# Mutating a nanobody against an Enterobacteriaceae DUF1090 protein

The target was a DUF1090 domain-containing protein from Enterobacteriaceae: MKYSTALALVLLSLSTASQAASLCQQKEQEILREIGYAEKHDNQNRVKGLKKALSEQRANCSDAKLHADHQEKIARQKAEISEREGELAEAKQKGDADKIAKREHKLNEARAELKELEARDY

The starting binder was a nanobody (VHH): QVQLQESGGGLVQAGGSLRLSCAASGSISGFYTTTWYRQAPGKQREWVATMGSRGRTYYASSVEGRFTLSRDNAKNTVYLQMNSLKPEDTAVYYCNLRRRGAEYWGQGTQVTVSS

Backbone model:
């Protein structure tokens, strides 16, 4: 009779945490990309406006503020979804097929917007 | 057409509690949301909490678990219960009411939390 003992190897994986760009850095990079696009298309009025926005961004940005503003947008969108759900429920009680379809469409639009907001960091 | 009156601010020691009120008067009808903001001296205004028209509540991460919204529909009043207060909660608290096509602000109420 052969007895085999299975040795369990505990593999310790070392992962290096990568530093993500701050929210302010991410927003600055977005404005810079928009400037590049506007310059490539010779849209000088848009370039001027974006350069002003860049200057204001560099002077005034706070990661805490961007995070709080994003949380607020999400909360307001969730409140809008709840409102659209109430409107759909009222339409269903009345049995108005055209209103039901319209309210479902608005609710789906609101839910899609929330999904987009939640996919963003700011 | 809609007037908002905040009340309930004051001075409290850290760890204490306050309840703010936002009473709405005037022509109020339909669906509306009520939001609390706060602003400390030298800082940008900060979102605190929102109550949707159907009563769902949402909180900033800095206050979640400590602050609670409630509503008395008969009085058209939203309350912000603030527990476990910290010195960093010191600010002027503003009430905002929003409905389709309109937005209204109160005058603010001072909350001061001493250490």
């Amino acid at each position: 009779m052969k007895y085999s003992t299975a040795l369990a190897l505990v593999l310790l994986s070392l992962s290096t945490a990568s530093q993500a760009a701050s929210l302010c850095q991410q927003k600055e990079q977005e404005i810079l990309r928009e400037i590049g696009y506007a310059e490539k298309h010779d849209n000088q009025n848009r370039v001027k406006g974006l350069k002003k926005a860049l200057s204001e961004q560099r002077a005034n940005c706070s990661d805490a503020k961007l995070h709080a503003d994003h949380q607020e947008k999400i909360a307001r969108q969730k409140a809008e979804i709840s409102e659209r759900e109430g409107e759909l429920a009222e339409a269903k009680q009345k049995g108005d097929a055209d209103k039901i379809a319209k309210r479902e469409h608005k609710l789906n639009e609101a839910r899609a917007e929330l999904k987009e907001l939640e996919a963003r960091d700011y | 057409q809609v007037q908002l009156q905040e009340s309930g601010g004051g001075l409290v020691q850290a760890g204490g509690s306050l309840r703010l009120s936002c009473a709405a008067s005037g022509s109020i009808s339909g669906f509306y949301t009520t939001t609390w903001y706060r602003q400390a001296p030298g800082k940008q205004r900060e979102w605190v909490a929102t109550m949707g028209s159907r009563g769902r509540t949402y909180y900033a991460s800095s206050v979640e678990g400590r602050f609670t919204l409630s509503r008395d529909n008969a009085k058209n009043t939203v309350y912000l219960q603030m527990n476990s207060l910290k010195p960093e909660d010191t600010a002027v608290y503003y009430c905002n009411l929003r409905r389709r096509g309109a937005e209204y602000w109160g005058q603010g109420t001072q909350v001061t939390v001493s250490s």

The site was a helical stretch of the target from Asn60 to Gly86, where charged residues surround the small Ala75 and Ala79. The nanobody's framework met one end, with Gln44 against target Lys65, Trp47 against Gln71, Glu72 and Ala75, and Tyr37 hydrogen-bonded to Glu72 and Arg76. Its CDR loops covered the other end.

Numbering runs sequentially along each chain and follows no antibody scheme. All structures and binding effects here were computed rather than measured, so they may be mistaken. The baseline means the best design at that point.

## 1. Phenylalanine 31 to asparagine

In the binder's CDR1, Phe31 rested against target Glu83. Mutating it to asparagine was predicted to be neutral for binding, so the baseline stayed. Asn31 only grazed Glu83, which suggests that the ring's contact with this acidic side chain had been worth little.

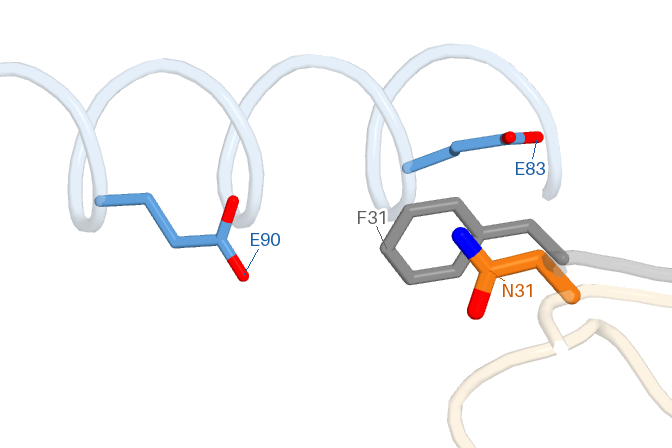
Phenylalanine 31 to asparagine, with the old side chain in gray, the new one in orange, and target Glu83 and Glu90 in blue. In every panel, a dashed line is a polar contact in that particular model; some don't hold up in repeat predictions, and the text doesn't count them.

## 2. Arginine 56 to serine

Arg56 in CDR2 made only glancing contact with target Ser82. With serine in its place, the prediction was for improved binding, and this became the baseline. Ser56 touched Ser82 just as lightly, so contacts did not explain the gain. Removing a positive charge from the neighborhood of target Lys78 may have helped.

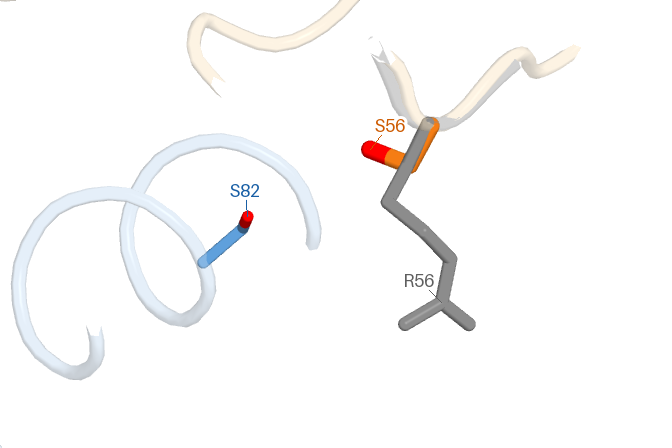
Arginine 56 to serine, beside target Ser82.

## 3. Threonine 50 to glutamate

Thr50 in CDR2 had no consistent contact with the target. The computed call on glutamate was far worse, and the mutation was dropped. The complex could not be modelled with confidence. Possibly the longer side chain lacked room near target Ala75 and Ala79, and burying its charge cost more than nearby Arg76 could repay.

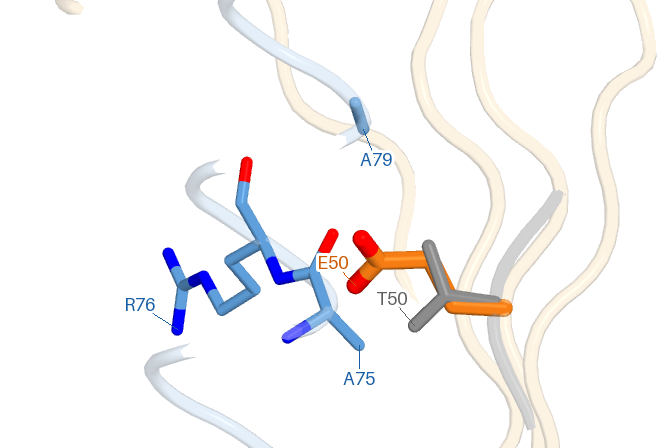
Threonine 50 to glutamate, overlaid on the baseline pose with target Ala75, Arg76 and Ala79.

## 4. Glycine 52 to arginine

Next came arginine in place of CDR2's Gly52, which lightly brushed target Ala79. It hurt predicted binding badly, and glycine was kept. No reliable binding arrangement emerged. Having no side chain, glycine lets a loop lie close to a helix, and arginine probably could not fit in that space.

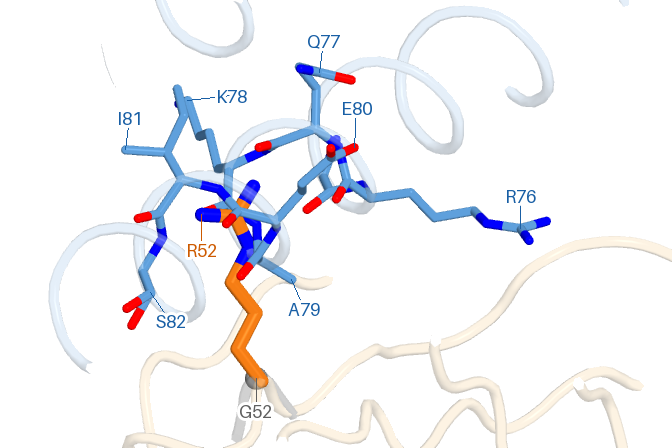
Glycine 52 to arginine, overlaid on the baseline pose with target residues Ala75 through Ser82.

## 5. Tyrosine 32 to arginine

Tyr32 in CDR1 had no lasting partner on the target. With arginine there, the target was expected to be held more tightly, and the mutation joined Ser56 in the baseline. Arg32 formed a salt bridge with target Glu83. It also came near the positive Arg84 of the target, but the new charge pair apparently outweighed that repulsion.

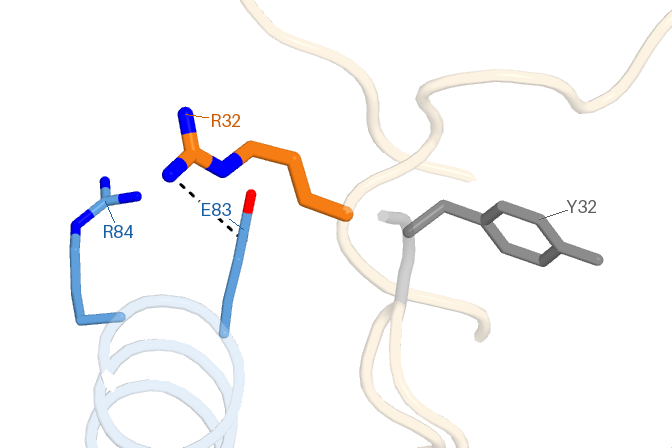
Tyrosine 32 to arginine, with target Glu83 and Arg84.

## 6. Glycine 101 to serine

Gly101 in CDR3 did not engage the target. Serine there was neutral for predicted binding and was not carried forward. Ser101 found no partner either, so this position was probably too far from the interface for a small addition to matter.

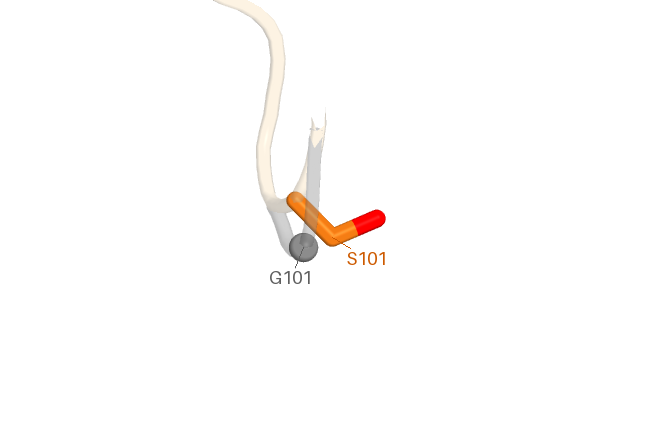
Glycine 101 to serine, with no target residue close enough to be drawn.

## 7. Tyrosine 58 to histidine

In the baseline, CDR2's Tyr58 lay across target Ala75, Lys78 and Ala79 and hydrogen-bonded to the Lys78 backbone. With histidine substituted, binding was predicted to be compromised, so tyrosine stayed. His58 still met Ala75 and Lys78 but lost both the Ala79 contact and the hydrogen bond, likely because the smaller ring lacked the reach.

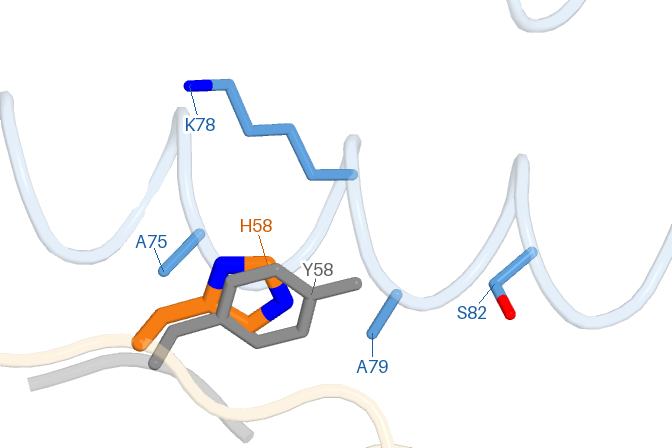
Tyrosine 58 to histidine, with target Ala75, Lys78, Ala79 and Ser82.

## 8. Tyrosine 58 to proline

This design put proline in place of the same tyrosine, with its ring on the target helix and its bond to the Lys78 backbone. The computed verdict was far worse, and the baseline stood. There was no trustworthy model of the complex. Proline offers neither an aromatic face nor a hydroxyl, and it may also have distorted the binder's backbone.

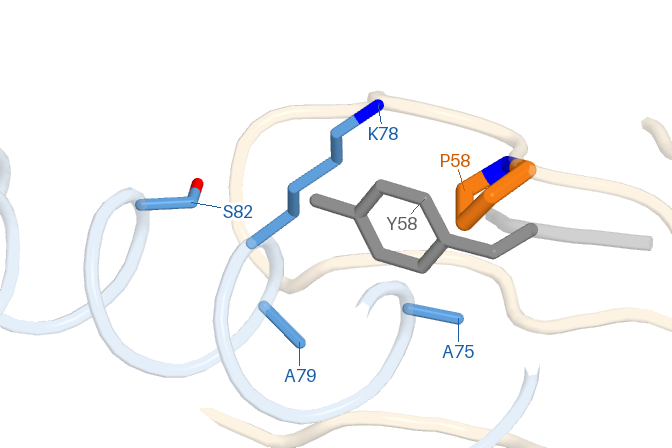
Tyrosine 58 to proline, shown with target Ala75, Lys78, Ala79 and Ser82.

## 9. Tyrosine 58 to phenylalanine

Then came phenylalanine, which removed only the hydroxyl that linked binder Tyr58 to the backbone of target Lys78. It hurt modelled binding and was set aside. Phe58 kept the packing against Ala75, Lys78 and Ala79 but could not make the hydrogen bond. Such a clean comparison suggests that the bond itself contributed, beyond what the ring provided.

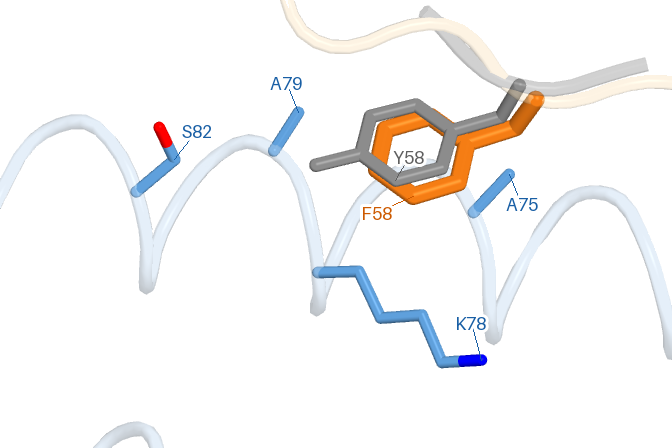
Tyrosine 58 to phenylalanine, beside target Ala75, Lys78, Ala79 and Ser82.

## 10. Threonine 33 to lysine

Thr33 in CDR1 made no persistent contact with the target. With lysine there, the target was expected to be held far more weakly, so threonine remained. The binder could not be placed with any certainty. A long, positive side chain may have been both crowded and repelled near target Arg76, since a residue without contacts need not have free space around it.

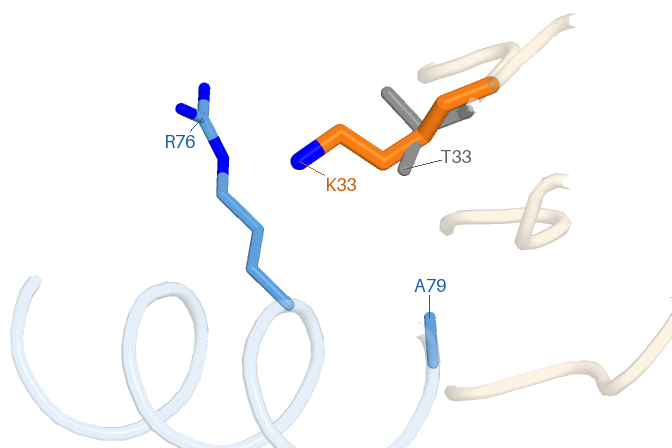
Threonine 33 to lysine, overlaid on the baseline pose with target Arg76 and Ala79.

## 11. Arginine 98 to asparagine

Arg98 in CDR3 sat close to target Arg76, putting two positive charges together. Asparagine was computed to be neutral for binding, leaving the baseline unchanged. Asn98 only skimmed Arg76, while binder Thr33 gained a hydrogen bond to that residue. Less repulsion and an extra bond both looked useful, so the contacts did not explain the tie.

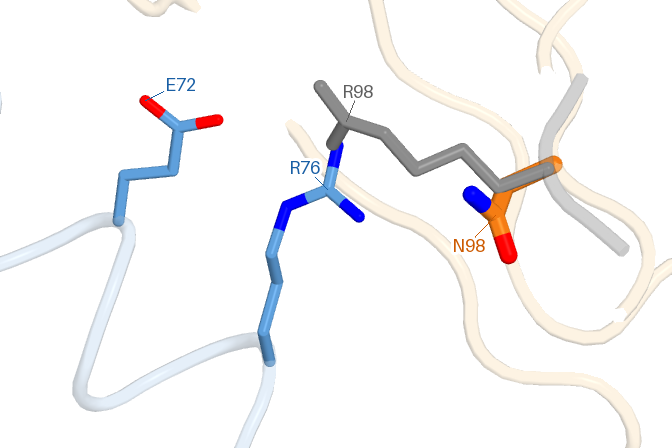
Arginine 98 to asparagine, with target Glu72 and Arg76.

## 12. Arginine 98 to glutamine

Here glutamine, one carbon longer than asparagine, replaced the same arginine near target Arg76. Predicted binding was essentially untouched, and Arg98 stayed. Gln98 hydrogen-bonded to Arg76, as did binder Thr33 and Thr35, and the backbone of binder Ser61 bonded to target Gln71. Polar groups must give up water to pair with each other, which may be why these additions brought no net gain.

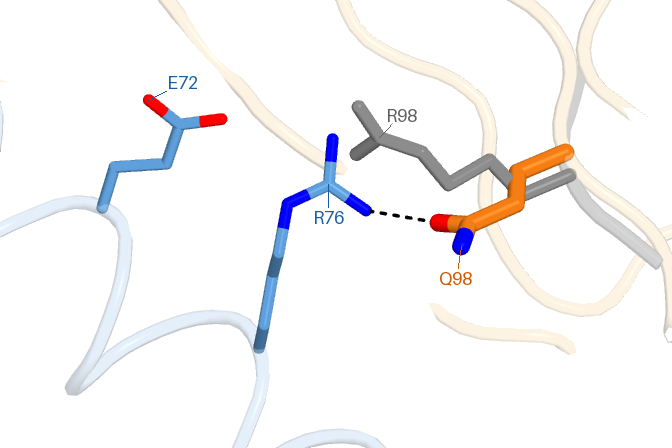
Arginine 98 to glutamine, with target Glu72 and Arg76.

## 13. Arginine 54 to histidine

Arg54 in CDR2 leaned on target Glu83 and Gly86 in this baseline. For histidine, the predicted call was far worse, and arginine was retained. His54 lay against target Ser82 and hydrogen-bonded to its backbone. Elsewhere, however, binder Arg32 lost its salt bridge to Glu83, and the backbone of binder Arg45 lost a hydrogen bond to target Lys65. Losses at both ends of the site suggest that Arg54 helped seat the whole nanobody.

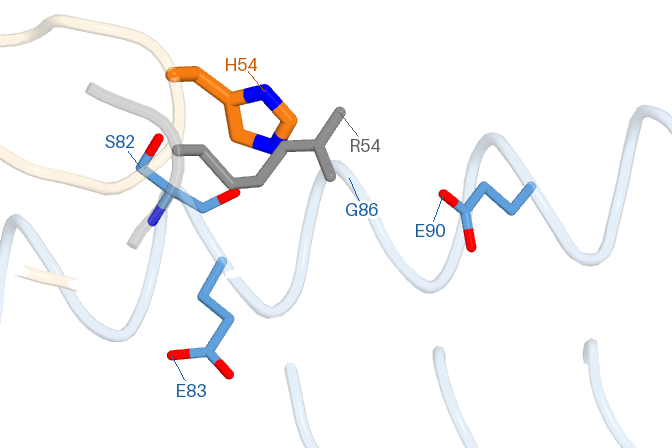
Arginine 54 to histidine, with target Ser82, Glu83, Gly86 and Glu90.

## 14. Serine 56 to aspartate

Back at binder position 56, aspartate replaced the serine, which made faint contact with target Ala79 and Ser82. It helped predicted binding, and the baseline now carried Arg32 and Asp56. Asp56 just reached target Lys78, Ala79 and Ser82, while binder Arg54 gained a hydrogen bond to the Ser82 backbone. The aspartate formed no salt bridge, so the benefit may have come from longer-range attraction to Lys78 or from a better-placed loop.

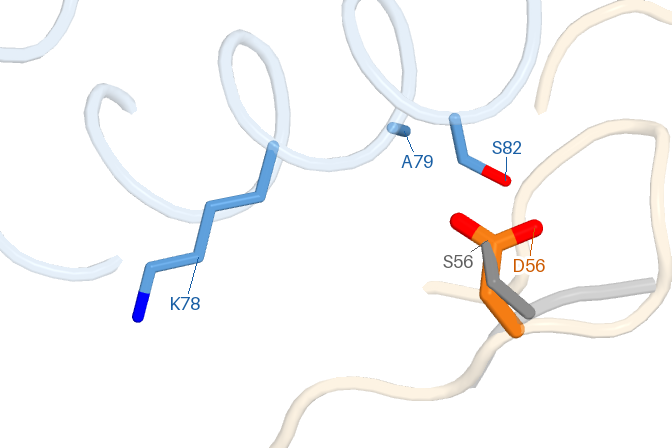
Serine 56 to aspartate, with target Lys78, Ala79 and Ser82.

## 15. Tyrosine 58 to methionine

Binder Tyr58 still covered target Ala75, Lys78 and Ala79 and bonded to the Lys78 backbone. With methionine, the expected hold on the target was weaker, and the mutation was not kept. Met58 touched Ala75 and Lys78 but gave up Ala79 and the hydrogen bond. A flexible hydrophobic chain apparently could not stand in for a flat ring with a polar tip.

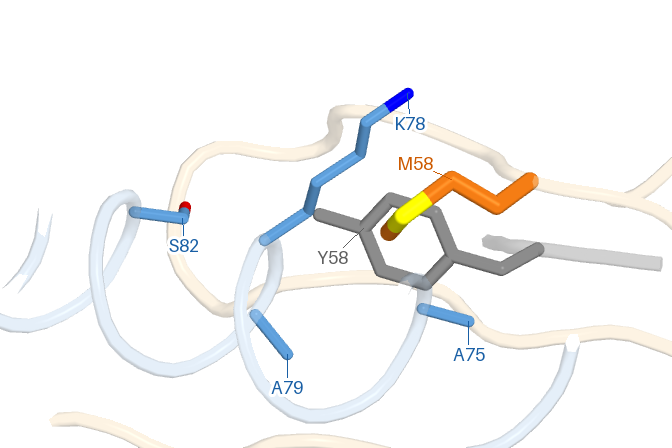
Tyrosine 58 to methionine, with target Ala75, Lys78, Ala79 and Ser82.

## 16. Aspartate 56 to lysine

Binder Asp56 sat at the edge of contact with target Lys78, Ala79 and Ser82. Reversing its charge with lysine was unfavorable for predicted binding, so aspartate stayed. Lys56 made no stable contact with the target. An electrostatic effect from target Lys78 would fit the whole series here, since serine beat arginine and aspartate beat both serine and lysine.

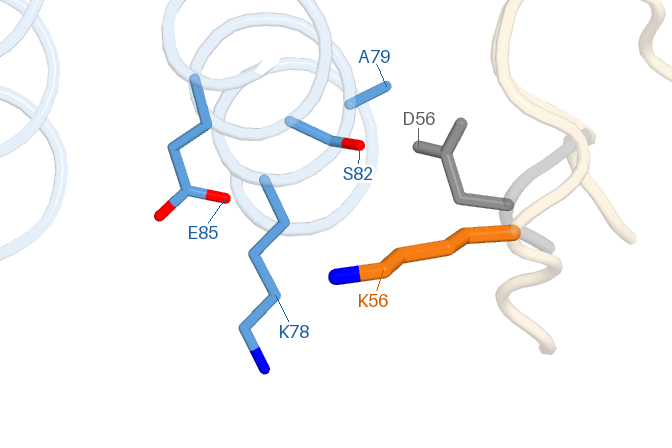
Aspartate 56 to lysine, with target Lys78, Ala79, Ser82 and Glu85.

## The final design and what the target wants

The best overall was design 14: QVQLQESGGGLVQAGGSLRLSCAASGSISGFRTTTWYRQAPGKQREWVATMGSRGDTYYASSVEGRFTLSRDNAKNTVYLQMNSLKPEDTAVYYCNLRRRGAEYWGQGTQVTVSS

It differed from the start by two mutations, tyrosine 32 to arginine and arginine 56 to aspartate. Its predicted binding was far better than the starting nanobody's, although the interface was modelled with only moderate confidence.

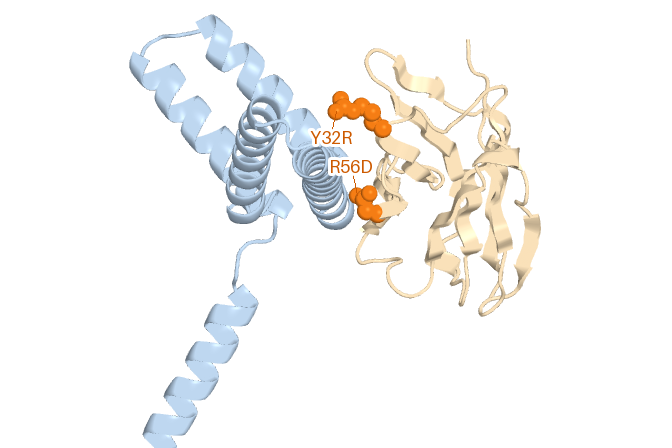
The final complex, with the target in pale blue, the binder in pale orange, and the mutated Arg32 and Asp56 side chains as orange spheres.

The predictions favored a binder whose charges matched their local surroundings on the helix: arginine at 32 to pair with target Glu83, and aspartate at 56 near target Lys78. At binder position 58 they favored tyrosine, with its ring over target Ala75 and Ala79 and its hydroxyl on the Lys78 backbone. At 54 they strongly preferred arginine to histidine. Framework residues Tyr37, Gln44, Arg45 and Trp47 carried the other end of the interface, though no mutation tested them.

The predictions argued against a positive charge at binder position 56, and against long, charged side chains in place of the small Thr33, Thr50 and Gly52. They also disfavored every replacement tried for Tyr58, proline above all. Binder positions 31, 98 and 101 tolerated the neutral polar residues tried, but offered no predicted gain even where new hydrogen bonds appeared.